# Substitutions in a minibinder against a DUF3244 domain-containing protein

The target is a DUF3244 domain-containing protein from Prevotellaceae.

Target sequence: MKKIIIFTLLLLLTTLPSTAKGIKTHMDGMRQHGGARSAIPSVMVDQESAYVTVEISRYSGEYAIYISDEYGVPLSNTNGIVEGRTYSILETEDLPIGNYTIMIVLGNLVYKGKFHITH

Starting minibinder sequence: SSYSFTEYELEILKEALKVIAAVRKNGGFASDEIRNKAKTLLAALKELLKENPDSSKFKRVIKKLEDILAAHQ

Backbone model:
């Protein structure tokens, strides 16, 4: 019954508009690997007005995600363990208007992206 | 701290944060429909918290929803 209630709530919520904006990331500090794309992790970053979401797939291990301002001051972070695929969400509503960096660390791989907050 | 969210948990969090941001930006709820969605999201998050009671993310978003609902009755 709780699963049915949750499904009903999700259906009622699907009418809210989405303004998702993809954040392009690049693998920093590592050589680009030429080969089968399925051999490397997938990191997808999307920005909405009040949060950033990160999807990590094709990876198992420890991860960390950091948001820093344009001066490199750390503002927000999250970490955990991925078993093949996970989602993470970082709140940004309380951050001032400005430019930011998101960094996703998967073991020895580092993905960096830049984004702008305009409330 | 953080952990991996299920797809349903992520969608509930996304919707809650969108409602919170909209209410704060507008200085209130745009309609009774949006207010009711906030109450529904709050109930859903409280159920999710029971299954993961140490989640600081769920606790923080629950508090934000409670605050806007109290402030804009």
């Amino acid at each position: 019954m709780k699963k049915i209630i949750i499904f009903t709530l999700l259906l009622l919520l699907t009418t809210l508009p989405s303004t998702a904006k993809g954040i392009k990331t690049h693998m920093d500090g590592m050589r680009q690997h030429g080969g089968a794309r399925s051999a490397i992790p997938s990191v997808m970053v999307d920005q909405e007005s009040a949060y950033v979401t990160v999807e990590i797939s094709r990876y198992s291990g420890e991860y960390a995600i950091y948001i820093s301002d344009e001066y490199g001051v750390p503002l927000s972070n999250t970490n955990g363990i991925v078993e093949g695929r996970t989602y993470s969400i970082l709140e940004t509503e309380d951050l001032p208007i400005g430019n930011y960096t998101i960094m996703i660390v998967l073991g020895n791989l580092v993905y960096k992206g830049k984004f702008h907050i305009t409330h | 701290s953080s952990y991996s969210f299920t797809e349903y948990e992520l969608e509930i969090l996304k919707e809650a944060l969108k409602v919170i941001a909209a209410v704060r930006k507008n200085g209130g709820f745009a309609s009774d429909e949006i207010r009711n969605k906030a109450k529904t999201l709050l109930a859903a998050l409280k159920e999710l918290l029971k299954e993961n009671p140490d989640s600081s993310k769920f606790k923080r978003v629950i508090k934000k929803l409670e605050d806007i609902l109290a402030a804009h009755q």

All structures and binding outcomes described here are computed predictions, with no measurements behind them.

## 1. V19L/T40I

V19L/T40I is predicted to bind worse than the starting design, which remains the baseline. Leucine at binder position 19 only grazes target L16, as valine does, and neither residue at position 40 has a steady target contact. These contacts do not explain the decline.

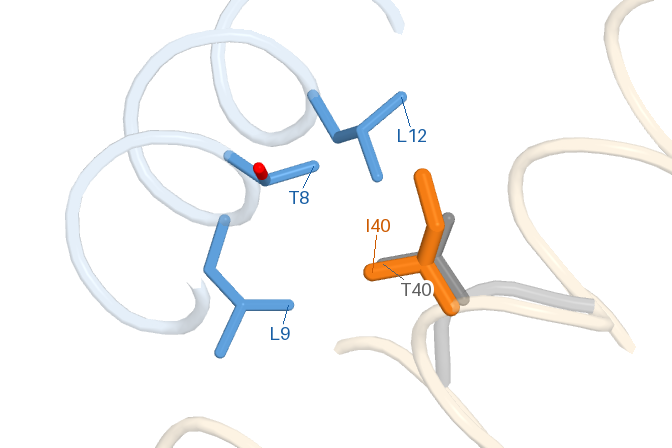
T40I near target T8, L9 and L12, with the old side chain gray, the new one orange and target residues blue. These views use one predicted model apiece and draw its polar contacts as dashes; some don't hold up in repeat predictions, and the text doesn't count them.

## 2. A21F/K57G

A21F/K57G comes out level in the prediction and is not kept. The phenylalanine rests against target S49, A50 and E93, a patch that alanine hardly reaches. Glycine gives up the lysine's packing and hydrogen bond with target I89 and its salt bridge to E91. The gain and the loss may cancel.

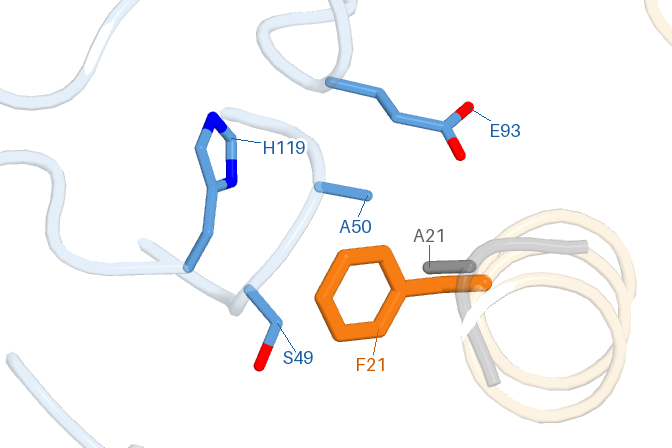
A21F beside target S49, A50 and E93.

## 3. K14A/R60P

The calculation strongly disfavors K14A/R60P and finds no reliable bound arrangement. In the baseline, binder K14 lies against target Y51 and T53, while binder R60 pairs with target E91. Alanine shortens the first side chain, and proline removes the second's charge and may distort helix 3. Either could be responsible.

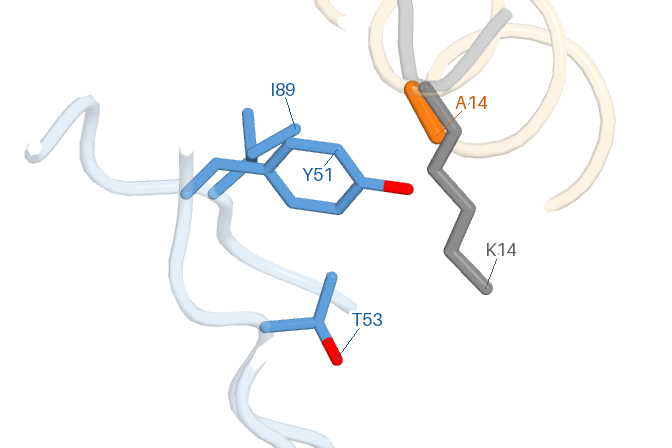
K14A with target Y51, T53 and I89.

## 4. L17I/R24F

By the model, L17I/R24F is less likely to bind. Isoleucine keeps the leucine's contacts with target Y51 and I89 but loses E91. Phenylalanine trades salt bridges to target E93 and D94 for packing against A50 and E93, probably a poor exchange beside an acidic loop. The binder also shifts, and its S4 loses hydrogen bonds to target I81 and T86.

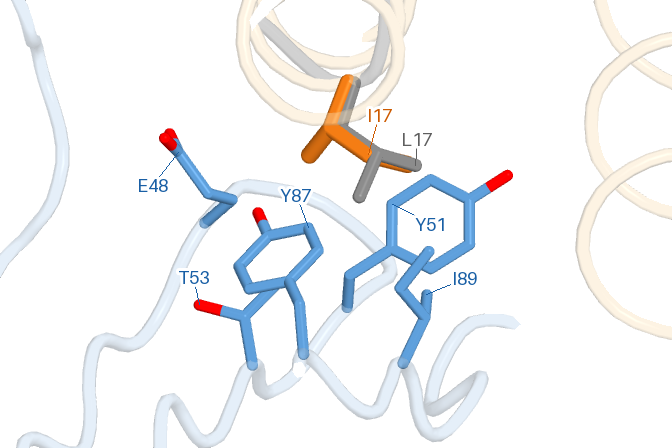
L17I among target Y51, Y87 and I89, with the old binder superimposed on the new pose.

## 5. E15R/I20M

E15R/I20M falls far behind in the prediction, yielding no convincing complex. In the baseline, binder E15 and I20 merely brush target L16 and E93, respectively, so their contacts do not account for so large an effect.

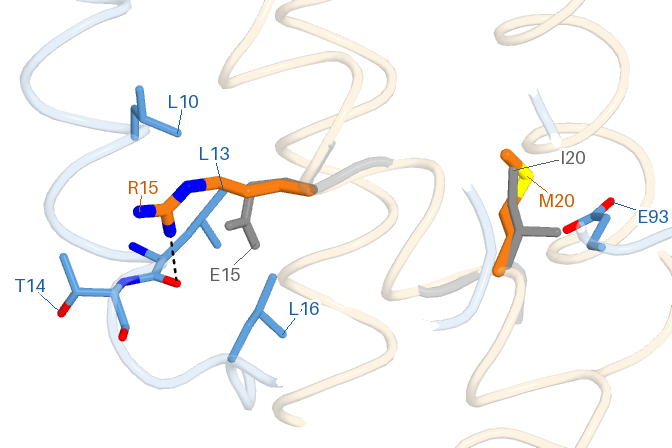
E15R/I20M with target L13, L16 and E93.

## 6. L17E/K57R

L17E/K57R is predicted to bind far worse and cannot be placed reliably. Binder L17 normally sits against target Y51, I89 and E91, and binder K57 also engages the last two. Arginine preserves the positive charge, so the likelier cause is the glutamate, which would bring a negative charge to a largely hydrophobic site beside an acid.

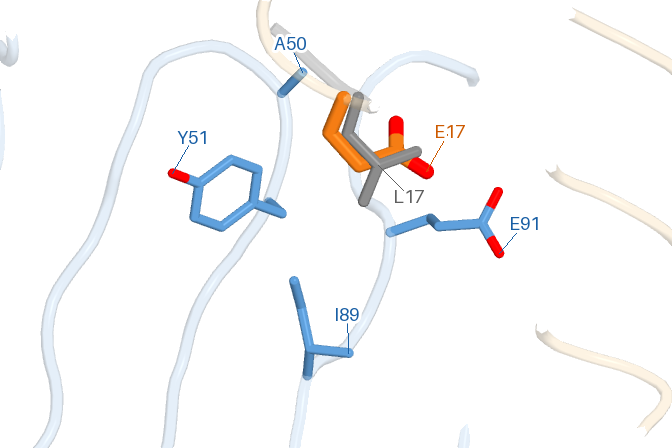
L17E laid onto the baseline pose, near target Y51, I89 and E91.

## 7. K14V/R24H

With K14V/R24H, the model makes binding much less likely and offers no dependable pose. Valine may be too short to cover target Y51 and T53 as lysine does. Histidine, mostly neutral, is unlikely to reproduce the arginine's salt bridges to target E93 and D94. The two effects cannot be separated.

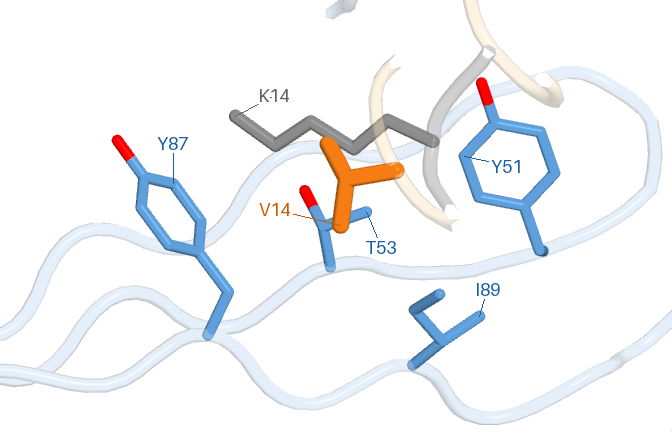
K14V facing target Y51, T53, Y87 and I89.

## 8. S2L/L17V

S2L/L17V is disfavored by the calculation. The smaller valine touches target A50 and Y51 but no longer I89 or E91, suggesting that leucine fills this site better. At position 2, leucine loses the serine's faint contact with target N79. The hydrogen bonds of binder S4 and the salt bridge of binder K57 also disappear.

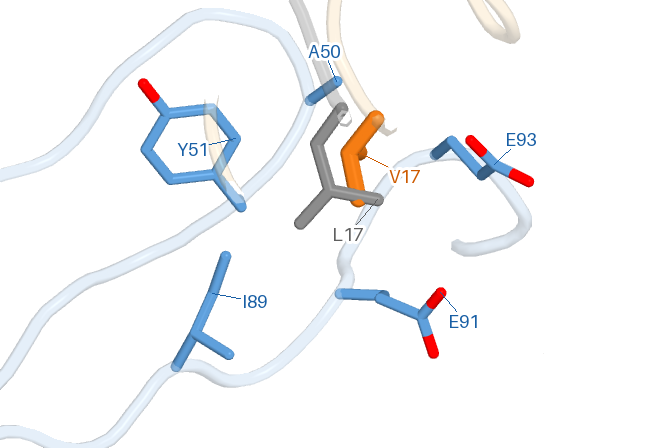
L17V with target A50, Y51, I89 and E91.

## 9. T40F/K57H

T40F/K57H comes out behind in the prediction. Histidine hydrogen-bonds to target E91 and rests against it, but lacks the lysine's salt bridge and its hold on target I89. The phenylalanine adds packing against L9 and L13 in the target's hydrophobic N-terminal segment, without a net benefit.

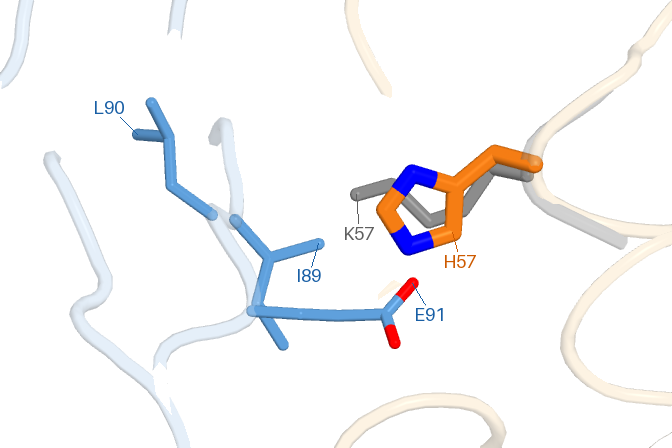
K57H beside target I89, L90 and E91.

## 10. Y8W/A21V

Worse binding is predicted for Y8W/A21V, so the starting design is still the baseline. Tryptophan makes a new contact with target L9, and valine sits more firmly than alanine against target A50 and E93. However, binder K14 loses target T53 and binder L17 loses target I89, so the added bulk may disturb the central packing.

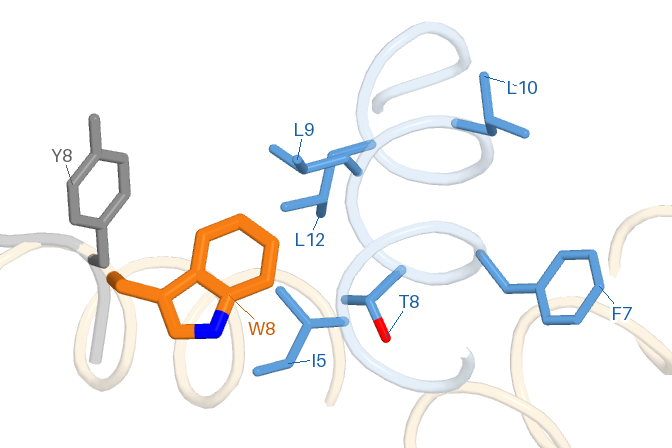
Y8W near target I5, T8, L9 and L12.

## 11. Y3N/K18R

Y3N/K18R is predicted to bind far better and becomes the baseline. Where tyrosine only skims the surface, binder N3 hydrogen-bonds through its backbone to target Y63 and through its side chain to the backbone of target N79. Arginine replaces the lysine's simple packing against target Y51 with a hydrogen bond to it and a salt bridge to target E48. Both substitutions supply matching polar partners, and either or both may drive the gain.

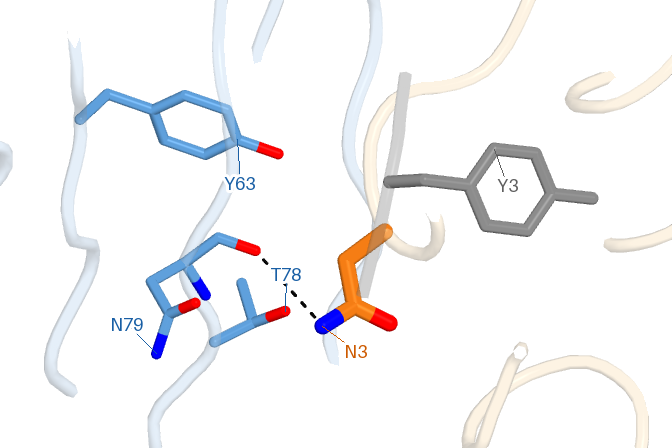
Y3N with target Y63, T78 and N79.

## 12. F5N/E7T

F5N/E7T is strongly disfavored by the calculation relative to the new baseline. Binder F5 and E7 both lie against target Y87, and the F5 backbone hydrogen-bonds to target T86 and Y87. Neither replacement keeps a steady contact, binder N3 loses its bonds to target Y63 and N79, and helix 2 meets target I4 and T8 instead. Small polar side chains probably cover the Y87 ring too poorly to anchor this region.

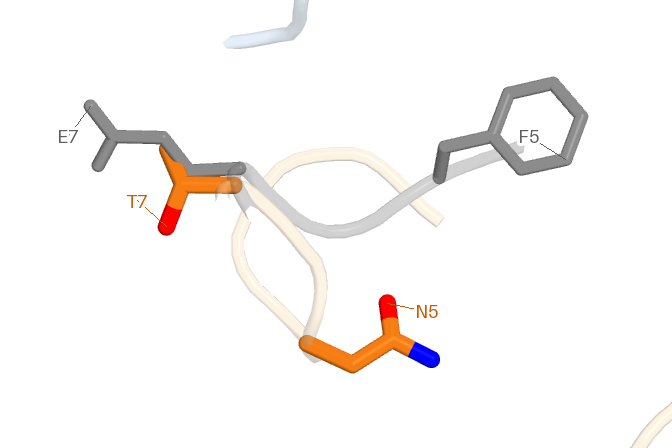
F5N/E7T with the old binder superimposed on the new pose and no target residue near enough to draw.

## 13. K14M/A44G

Predicted binding is essentially unchanged by K14M/A44G, and the baseline stays. Methionine covers target Y51 and T53 as lysine does, which suggests that a long, unbranched side chain matters more here than charge. The glycine makes only glancing contact with target I5 and L9.

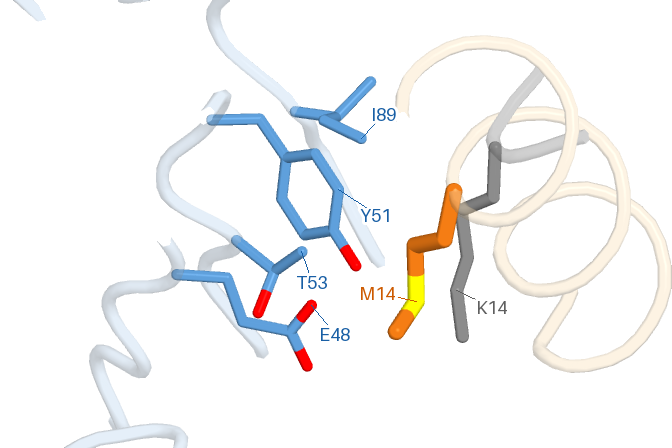
K14M near target E48, Y51 and T53.

## 14. N3Q/K14V

N3Q/K14V is much less likely to bind, by the model, and gives no credible complex. Glutamine's extra methylene may misplace the amide that bonds to the backbone of target N79. Valine at position 14 has now accompanied two large declines, consistent with poor reach toward target Y51 and T53, although neither mutant isolates it.

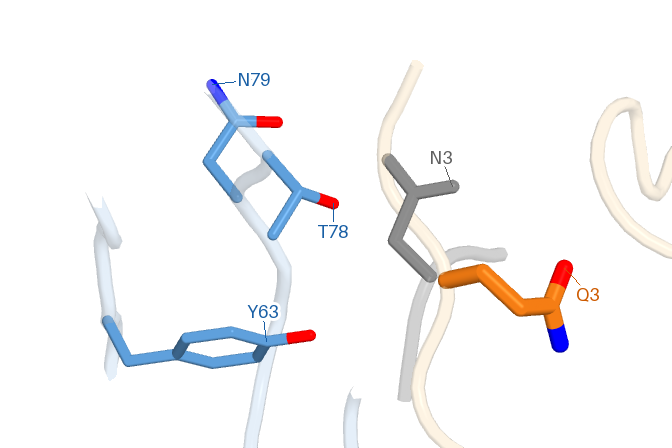
N3Q beside target Y63, T78 and N79.

## 15. F5L/E47K

The calculation rates F5L/E47K about equal to the baseline, and it is not carried forward. Leucine preserves the backbone hydrogen bonds to target T86 and Y87 and lies against Y87 and S88, so an aromatic ring appears dispensable. Binder position 47 has no steady target contact with either charge.

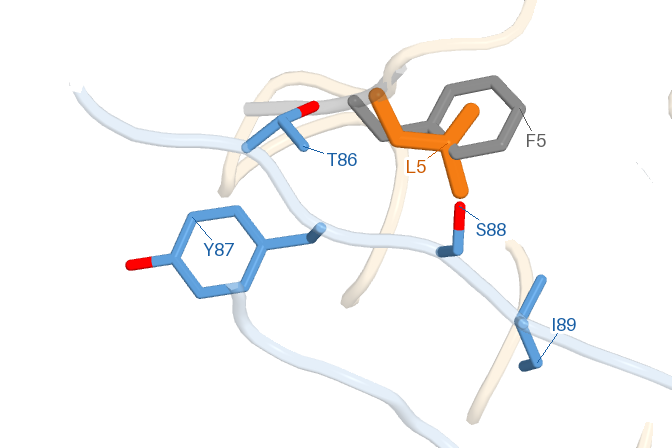
F5L along target T86, Y87, S88 and I89.

## 16. S2N/I34L

S2N/I34L comes out ahead in the prediction and joins Y3N/K18R in the baseline. The asparagine hydrogen-bonds to the backbone of target I81, whereas serine has no steady partner. Binder N3 now bonds to the backbone of target N79 through its own backbone instead of its side chain. Position 34 makes no lasting target contact before or after, so the loop is the likelier source of the gain, though an effect within the binder remains possible.

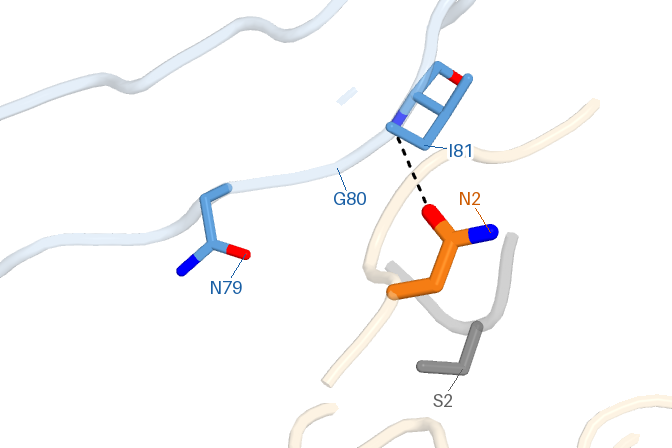
S2N next to target N79, G80 and I81.

## 17. F5V/K64E

Far worse binding is predicted for F5V/K64E, which has no trustworthy pose and is discarded. Glutamate puts a negative charge where binder K64 forms a salt bridge with target E91, probably turning attraction into repulsion. Valine may also cover target Y87 less well than phenylalanine or leucine does.

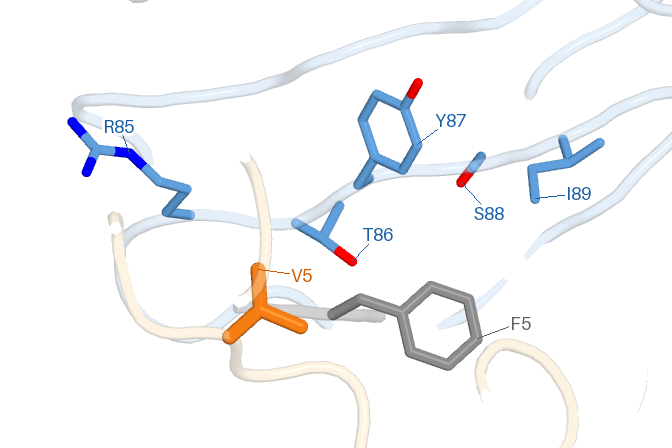
F5V with target T86, Y87 and S88.

## The resulting design and the target's preferences

The best design carries S2N/Y3N/K18R/I34L. It is predicted to bind far better than the starting design, and its interface is modelled with confidence.

Final sequence: SNNSFTEYELEILKEALRVIAAVRKNGGFASDELRNKAKTLLAALKELLKENPDSSKFKRVIKKLEDILAAHQ

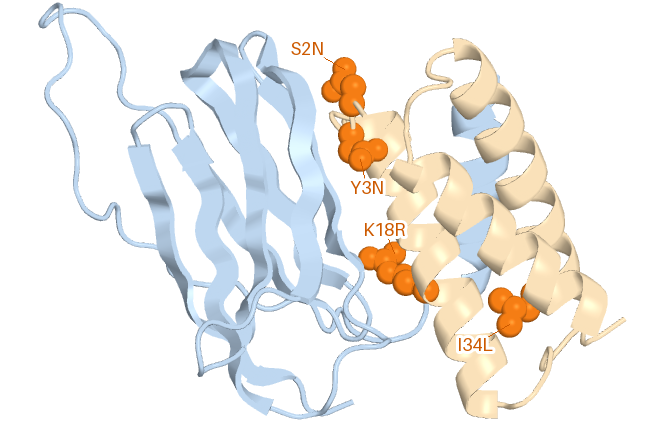
The final complex, with the target pale blue, the binder pale orange and side chains that differ from the start as orange spheres.

Because every mutant pairs two substitutions, preferences at single positions are inferences. The predictions favor a binder whose first helix covers the target's strand residues Y51, T53, Y87 and I89, using binder E7, L10, L13, K14 and L17. Position 14 appears to need a long side chain such as lysine or methionine, and position 17 fares best with leucine. In the binder's N-terminal loop, they favor asparagines at positions 2 and 3 for hydrogen bonding to the target backbone, and phenylalanine or leucine at position 5 against target Y87.

Around this center, the predictions favor positive charge: binder R18 toward target E48, binder R24 toward target E93, and binder K57, R60 and K64 toward target E91, although loss of K57 is tolerated alongside A21F. They disfavor designs with short or β-branched side chains at positions 5, 14 and 17, acids facing target E91, or proline at position 60. Added bulk toward the target's hydrophobic N-terminal segment brings no predicted benefit.